# Designing an antibody Fv against a DUF4258 protein

The target is a DUF4258 domain-containing protein from Gammaproteobacteria.

Target sequence: MAKTAQSIAAELNEIMRKNGNECMTLKWAQFYKVCERERIADVIMENIAKHMKKNDLHIIYGNNVIVVRDFCWNPVMI

Starting Fv, with VH and VL each numbered sequentially: VH: DVQLQESGPSLVKPSQTLSLTCSVTGDSITSGSWSWIRKFPGNRLEYMGYVDFEGLTYYNPSLKSRISITRDTSKNQYYLDLNSVTTEDTATYYCANLARQYWGQGTLVTVSA VL: DIVLTQSPATLSVTPGNSVSLSCRASQSISEDLHWYQQKSHESPRLLIKYADERLSGIPSRFRGRGRGTRFRLSINSVETEDFGMYFCQQIQVEPLTFGGGTKLEIK

The predicted pose of the binder on its target:
Amino acid sequence: MAKTAQSIAAELNEIMRKNGNECMTLKWAQFYKVCERERIADVIMENIAKHMKKNDLHIIYGNNVIVVRDFCWNPVMI
Amino acid sequence: DVQLQESGPSLVKPSQTLSLTCSVTGDSITSGSWSWIRKFPGNRLEYMGYVDFEGLTYYNPSLKSRISITRDTSKNQYYLDLNSVTTEDTATYYCANLARQYWGQGTLVTVSA
Amino acid sequence: DIVLTQSPATLSVTPGNSVSLSCRASQSISEDLHWYQQKSHESPRLLIKYADERLSGIPSRFRGRGRGTRFRLSINSVETEDFGMYFCQQIQVEPLTFGGGTKLEIK
């Protein structure tokens, strides 16, 4: 049975906690390993993001996969 | 405006390869996942597979030995090949991007001698 | 594969009355279920995502609810334009699967 989006989001939350709990970058190969998949549909990626928001996590799918926790960021002075 | 349009033959003989083209305008197929979905007589929908932003493919295990999805990024098109068809492959075929909810109008392909 | 069972297969209703469509999943899918409408000769149209999130432009008479294995789509005061097929879809794991559909038809 394939790993669910809910379970993936929970695992990414735990990885965040173990790695400073502010932000992290995963290579796509690392992200696929967490997902237990060789590829992933964008609709599943969207669902992962939705489950991650329940823990105040934002995921950005770029050249690498970036995860940011939105809880205590200070605004810049402009 | 994003449009998806299926094209290809409407009649295919058993044992042949069903080949369809999805032409995409208004968005680039190098972003997101681009799917084929079919609807059988009797209204059952089947998710066939996709090609992703990297050009990697996923195929529904029910079709794995028969299905091929490819793309041509210079034409902004992606393709479905379904080998060794039978009358059970008669369906309306849709190209779609499910995350962005883009759908083609669908094309009926009849497999008949 | 996650099996989605929709019931009833057909609903006959007089316009103005309300209906409720059922979708049952073979395992818990939390809220990871979409509802589509498909009218004759049209492509599917997403109505509700994530069990209860109505898309912009969808009339408020459509309401989704449910979590886990049991989901419902309610249509209050059915209008003539609402007749057609309704499908649920799970988006928790590949392969993405659809329910068998419910046909909403005029009584």
């Amino acid at each position: 049975m394939a790993k669910t989006a809910q379970s993936i989001a929970a695992e990414l939350n735990e990885i965040m906690r173990k790695n400073g709990n502010e932000c992290m970058t995963l290579k796509w190969a690392q992200f696929y390993k967490v997902c237990e998949r060789e590829r992933i549909a964008d609709v599943i990626m969207e669902n992962i993001a939705k489950h991650m928001k329940k823990n105040d996590l934002h995921i950005i799918y770029g050249n690498n996969v970036i995860v940011v926790r939105d809880f205590c960021w200070n605004p810049v002075m402009i | 405006d994003v449009q998806l349009q299926e094209s290809g033959p409407s009649l295919v003989k058993p044992s042949q390869t069903l080949s369809l083209t999805c032409s995409v305008t208004g968005d680039s197929i190098t972003s997101g996942s681009w799917s084929w979905i079919r609807k059988f007589p009797g209204n059952r929908l089947e998710y066939m597979g996709y090609v992703d932003f990297e050009g990697l493919t996923y195929y529904n295990p029910s079709l794995k030995s028969r299905i091929s999805i490819t793309r041509d990024t210079s034409k902004n098109q992606y393709y479905l090949d379904l080998n060794s068809v039978t009358t059970e492959d008669t369906a309306t075929y849709y190209c779609a991007n499910l995350a962005r909810q883009y759908w083609g109008q669908g094309t009926l392909v009849t497999v008949s001698a | 594969d996650i099996v989605l069972t929709q019931s009833p297969a057909t609903l006959s209703v007089t316009p103005g009355n309300s209906v409720s469509l059922s979708c049952r999943a073979s395992q818990s899918i939390s809220e990871d279920l979409h509802w589509y409408q498909q009218k004759s000769h049209e492509s599917p149209r997403l109505l509700i995502k994530y069990a209860d999130e109505r898309l912009s432009g969808i009339p408020s008479r459509f309401r989704g609810r449910g979590r886990g294995t049991r989901f419902r789509l309610s249509i209050n005061s059915v209008e003539t334009e609402d007749f057609g097929m309704y499908f649920c879809q799970q988006i928790q794991v590949e392969p993405l699967t659809f329910g068998g559909g419910t046909k909403l038809e005029i009584k």

All structures and binding outcomes here are computed predictions, not measurements.

1. What does VL Leu96 to Phe do in CDR-L3, where leucine only grazes target Val43 and Ile44? The mutant ranks higher and becomes the template, the design on which further substitutions are made. Phenylalanine packs against target Ala41, Val43 and Ile44, probably covering a hydrophobic patch that leucine hardly reaches.

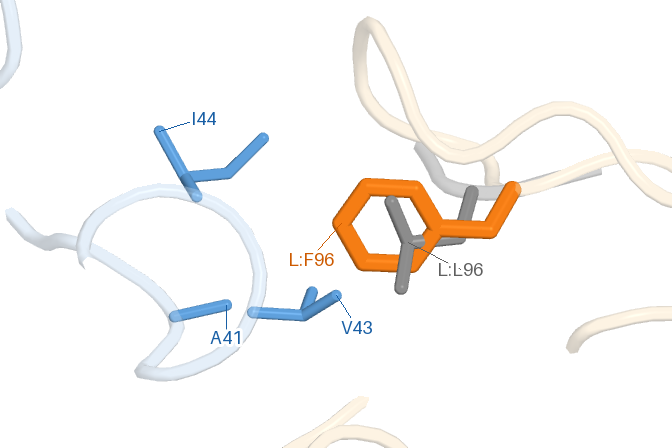
VL Leu96 to Phe beside target Ala41, Val43 and Ile44, with the old side chain gray, the new one orange and target residues blue. Dashes in these pictures mark polar contacts in a single prediction; the text counts only contacts that most of the models share.

2. What follows from pairing VH Ser33 to Tyr with VL Glu53 to Gly? The CDR-H1 serine rests against target Ala41 and hydrogen-bonds with Asp42, while the CDR-L2 glutamate forms a salt bridge with target Lys50. The predicted loss is large, and no reliable binding arrangement emerges. Crowding by tyrosine, removal of the salt bridge, or both could be responsible.

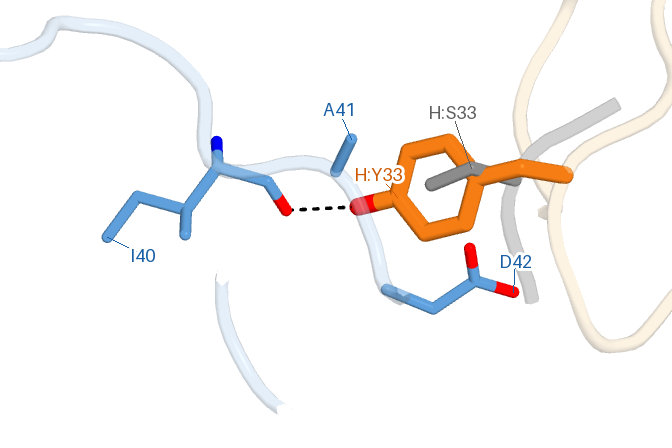
VH Ser33 to Tyr beside target Ile40, Ala41 and Asp42.

3. How does VL Ser30 to Ala fare in CDR-L1, where serine hydrogen-bonds to target Gln6? It is predicted to be neutral, so the template stays. Alanine only brushes target Gln6 and His51, suggesting that the hydrogen bond contributes little.

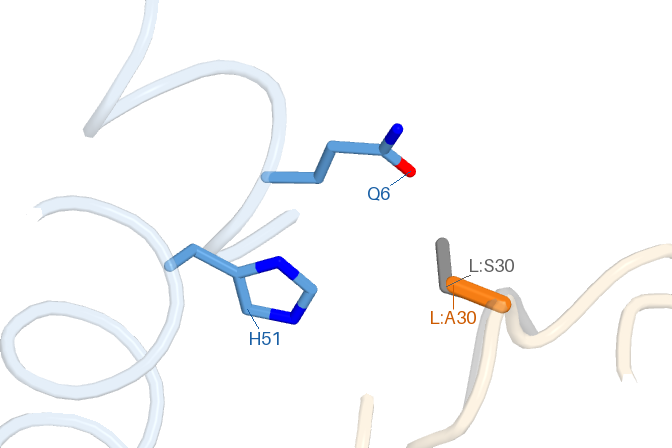
VL Ser30 to Ala near target Gln6 and His51.

4. What comes of VL Asp32 to Tyr, replacing a CDR-L1 residue that hydrogen-bonds to target His51? The result is a predicted gain, and this mutant becomes the template. Tyrosine keeps that bond, lies against target Gln6 and Asn47, and hydrogen-bonds to the Asn47 backbone. Its ring likely adds contact surface while its hydroxyl suits the polar surroundings.

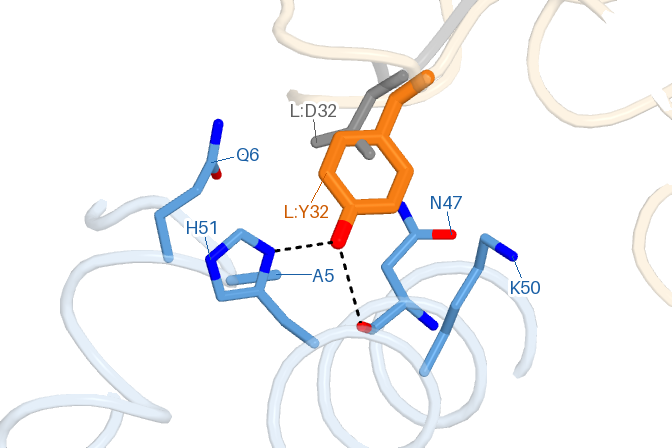
VL Asp32 to Tyr among target Gln6, Asn47 and His51.

5. What is the effect of VL Glu53 to Phe with VL Gln92 to Gly? The glutamate pairs with target Lys50, and the CDR-L3 glutamine touches target Thr4 and hydrogen-bonds to Gln6. This mutant ranks lower. Phenylalanine finds no lasting partner, and glycine only skims target Ile44 and Asn47. Either set of lost contacts may matter, even though VL Glu31 takes up a salt bridge with target Lys50.

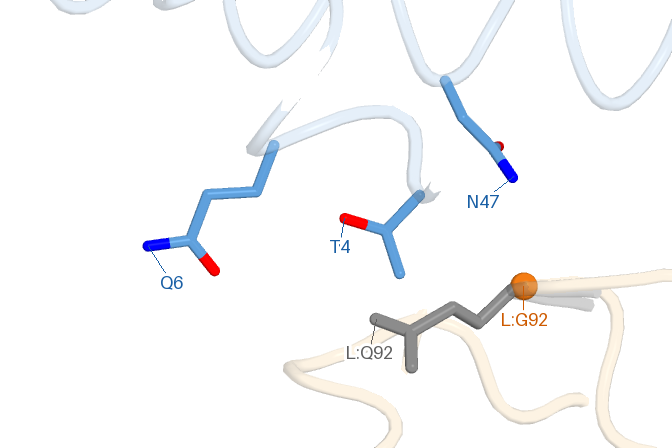
VL Gln92 to Gly near target Thr4, Gln6 and Asn47.

6. How does VH Leu56 to Ile play out in CDR-H2, where leucine lies against target Arg39? The mutant ranks about level with the template and is not kept. Isoleucine makes the same contact, so the branching of these similarly sized side chains seems unimportant.

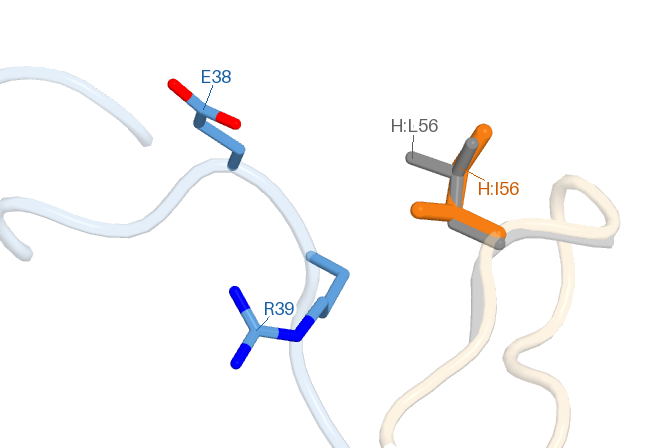
VH Leu56 to Ile beside target Glu38 and Arg39.

7. What happens with VH Phe53 to Ile, at a CDR-H2 position touching target Trp28? The predicted effect is neutral, leaving the template unchanged. Isoleucine still meets Trp28, and VH Asp52 replaces VH Glu54 in hydrogen-bonding to target Tyr32. An aliphatic side chain apparently serves as well as the ring.

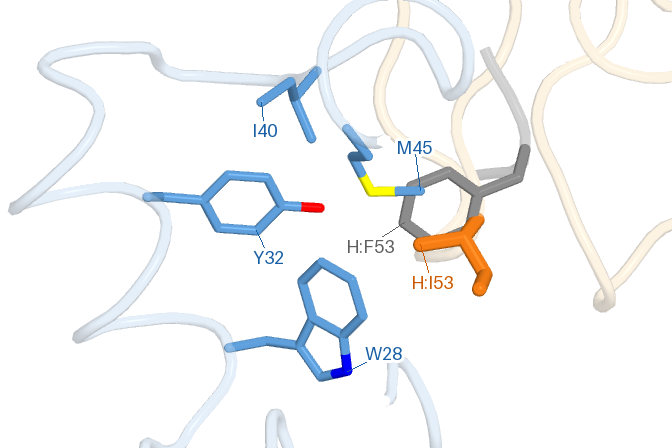
VH Phe53 to Ile among target Trp28, Tyr32, Ile40 and Met45.

8. What does VL Glu31 to Trp do in CDR-L1, where glutamate touches target Lys50 and forms a salt bridge with Lys54? The mutant is expected to be a weaker binder. Tryptophan spreads across target Lys50, His51 and Lys54, but broader packing probably cannot replace charge pairing on this lysine-rich helix.

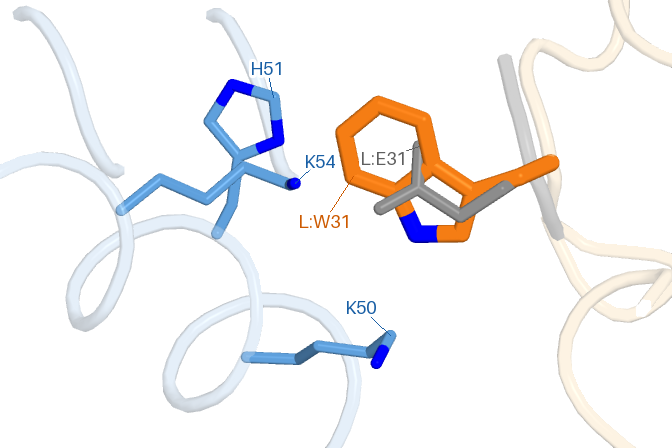
VL Glu31 to Trp beside target Lys50, His51 and Lys54.

9. How do VH Phe53 to Tyr and VH Leu56 to Phe fare together? The original CDR-H2 residues contact target Trp28 and Arg39, respectively. The pair is predicted to be deleterious. Both contacts persist and tyrosine adds a hydrogen bond to target Tyr32, so the contacts do not explain the result.

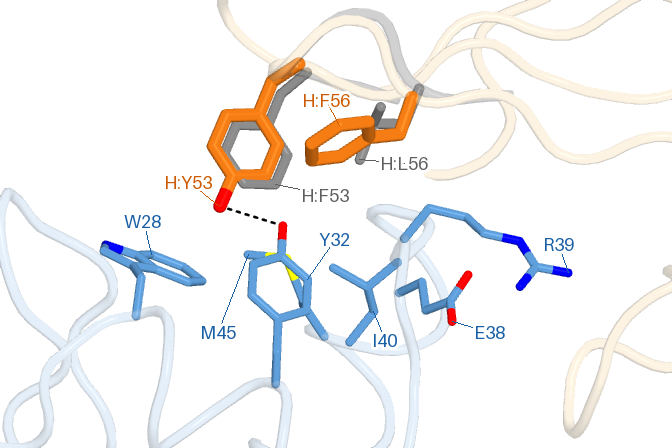
VH Phe53 to Tyr and VH Leu56 to Phe near target Trp28, Tyr32 and Arg39.

10. What comes of VH Tyr50 to His? This CDR-H2 tyrosine covers target Ile40 and Ala41 and hydrogen-bonds to the Ala41 backbone. The predicted effect is negative. Histidine retains only the packing against Ala41, probably because it is too short to reproduce the other contacts.

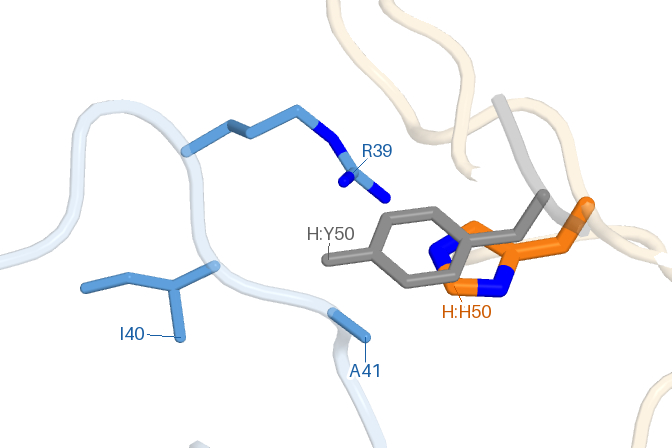
VH Tyr50 to His beside target Arg39, Ile40 and Ala41.

11. What happens with VH Ser33 to Arg, where serine sits against target Ala41 and hydrogen-bonds with Asp42? The mutant ranks far lower and cannot be placed on the target with confidence. Although arginine could in principle pair with Asp42, this site likely lacks room for a large side chain, which also fits the tyrosine in mutant 2.

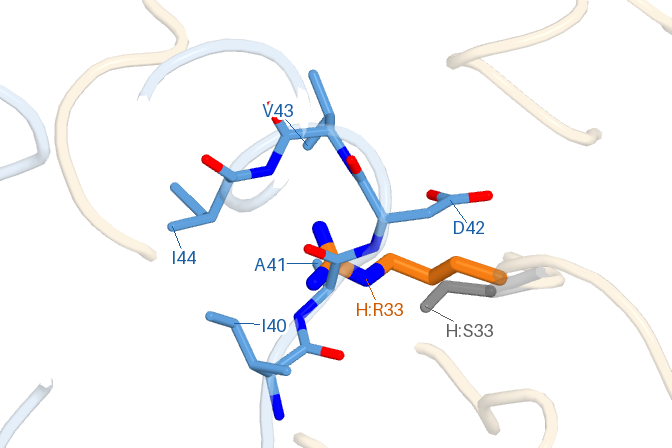
VH Ser33 to Arg, overlaid on the template's pose, near target Ala41, Asp42 and Val43.

12. What follows from VH Leu56 to Lys with VL Gln92 to Arg? The leucine rests on target Arg39, and the glutamine contacts target Thr4 and Gln6. The pair is predicted to be beneficial, and both substitutions enter the template. Lysine keeps the Arg39 contact and hydrogen-bonds to the backbone of target Glu38, while VH Tyr58 also settles against Arg39. The new arginine only grazes target Ala2, Thr4, Ile44 and Asn47. Lysine's long stem and terminal amine plausibly suit this loop, but neither substitution can be credited alone.

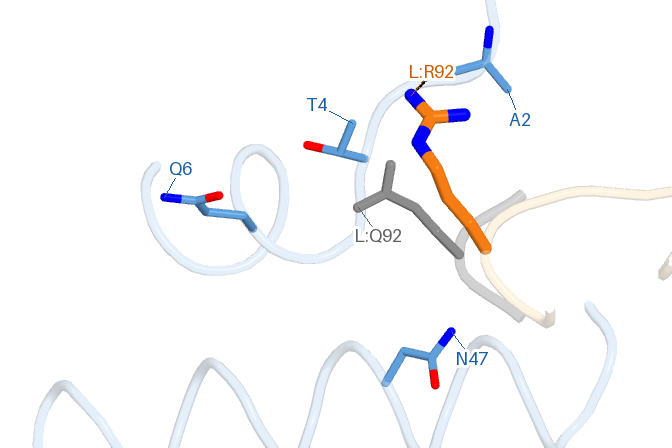
VL Gln92 to Arg near target Ala2, Thr4, Gln6 and Asn47.

13. How does VH Asp52 to Asn combine with VL Tyr50 to Arg? The CDR-H2 aspartate lightly touches target Arg39 and Ile40, while the CDR-L2 tyrosine hydrogen-bonds to target Asn47 and leans on Lys50. A large predicted loss results. The Fv shifts on the target, leaving asparagine without a steady contact and arginine in a salt bridge with target Glu22. Positive charge near target Lys50 may disfavor the original arrangement, though the asparagine could also contribute.

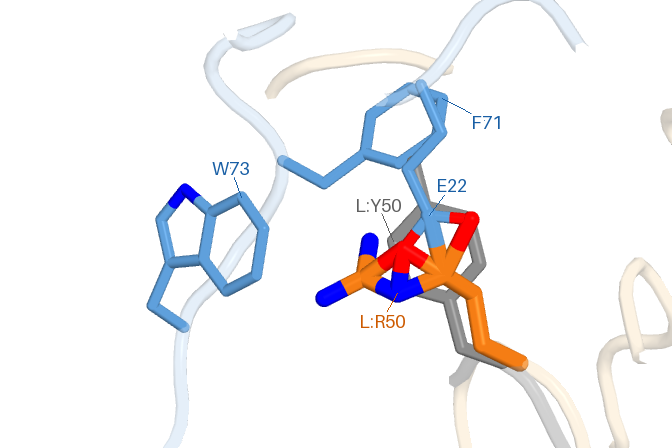
VL Tyr50 to Arg, with the template overlaid on the new pose, near target Glu22, Phe71 and Trp73.

14. What does VH Lys56 to Trp do, where lysine lies along target Arg39 and hydrogen-bonds to the Glu38 backbone? This mutant is expected to be a much weaker binder. Tryptophan keeps the Arg39 contact but loses the hydrogen bond. That bond probably matters, and a bulky ring may also fit poorly, consistent with the phenylalanine in mutant 9.

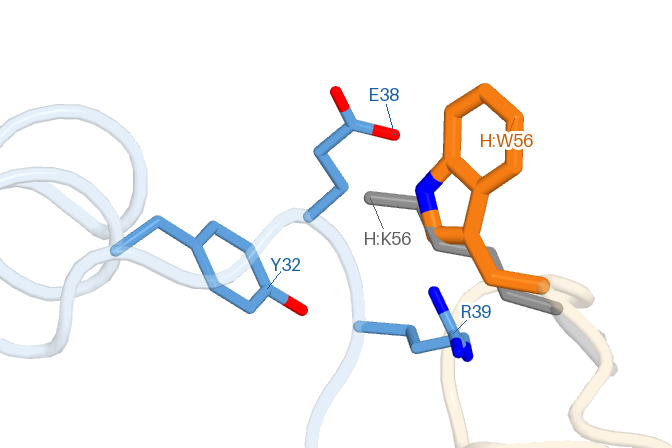
VH Lys56 to Trp beside target Tyr32, Glu38 and Arg39.

15. How does VH Ala99 to Pro fare in CDR-H3, where alanine nestles against target Asp42 and Val43? The predicted effect is strongly negative. There is no dependable model of the complex to inspect, but proline may distort the loop by restricting its backbone.

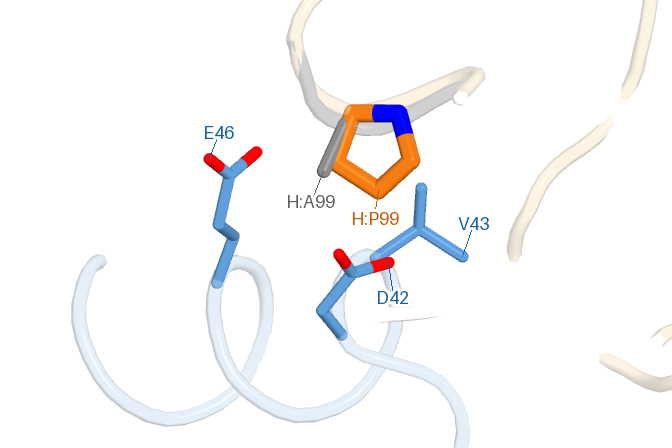
VH Ala99 to Pro, overlaid on the template's pose, near target Asp42, Val43 and Glu46.

16. What comes of VH Leu98 to Met with VL Glu94 to Gly? The CDR-H3 leucine just reaches target Val43, and the CDR-L3 glutamate forms a salt bridge with target Arg37. The mutant ranks far lower, and its position on the target is uncertain. Removing the charge pair and loosening CDR-L3 is a plausible cause, although a role for methionine cannot be excluded.

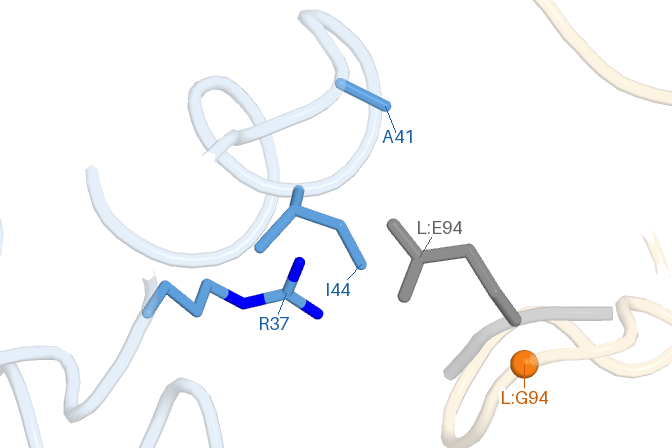
VL Glu94 to Gly, overlaid on the template's pose, near target Arg37, Ala41 and Ile44.

The best design overall is mutant 12, which carries VH Leu56 to Lys, VL Asp32 to Tyr, VL Gln92 to Arg and VL Leu96 to Phe. It ranks far higher than the starting Fv, and its interface is predicted with confidence.

Final Fv: VH: DVQLQESGPSLVKPSQTLSLTCSVTGDSITSGSWSWIRKFPGNRLEYMGYVDFEGKTYYNPSLKSRISITRDTSKNQYYLDLNSVTTEDTATYYCANLARQYWGQGTLVTVSA VL: DIVLTQSPATLSVTPGNSVSLSCRASQSISEYLHWYQQKSHESPRLLIKYADERLSGIPSRFRGRGRGTRFRLSINSVETEDFGMYFCQQIRVEPFTFGGGTKLEIK

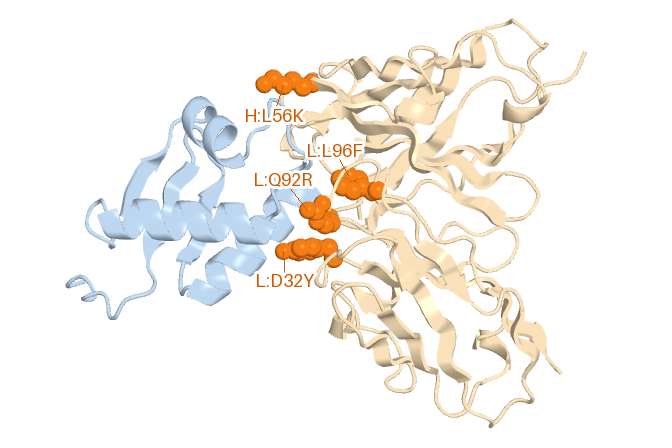
The final complex, with the target pale blue, the Fv pale orange and side chains that differ from the start as orange spheres.

Against this target, the predictions favor a close fit to the stretch from Arg37 to Ile44. That means a hydrophobic ring at VL Phe96, the reach and hydroxyl of VH Tyr50, and small residues at VH Ser33 and VH Ala99 beside target Asp42. At VH position 56 they prefer lysine, which both packs and hydrogen-bonds to the target backbone. Along the target helix from Asn47 to Lys54, they favor VL Tyr32 and the acidic VL Glu31. VL Tyr50, VL Glu53 and VL Glu94 also look worth keeping, although that evidence comes only from paired substitutions.

The predictions tolerate alanine at VL position 30 and isoleucine at VH position 53, and leave the separate value of VL Arg92 unresolved. They disfavor bulky side chains at VH position 33, aromatic rings at VH position 56, proline at VH position 99, and giving up the binder's glutamates opposite the target's lysines and Arg37.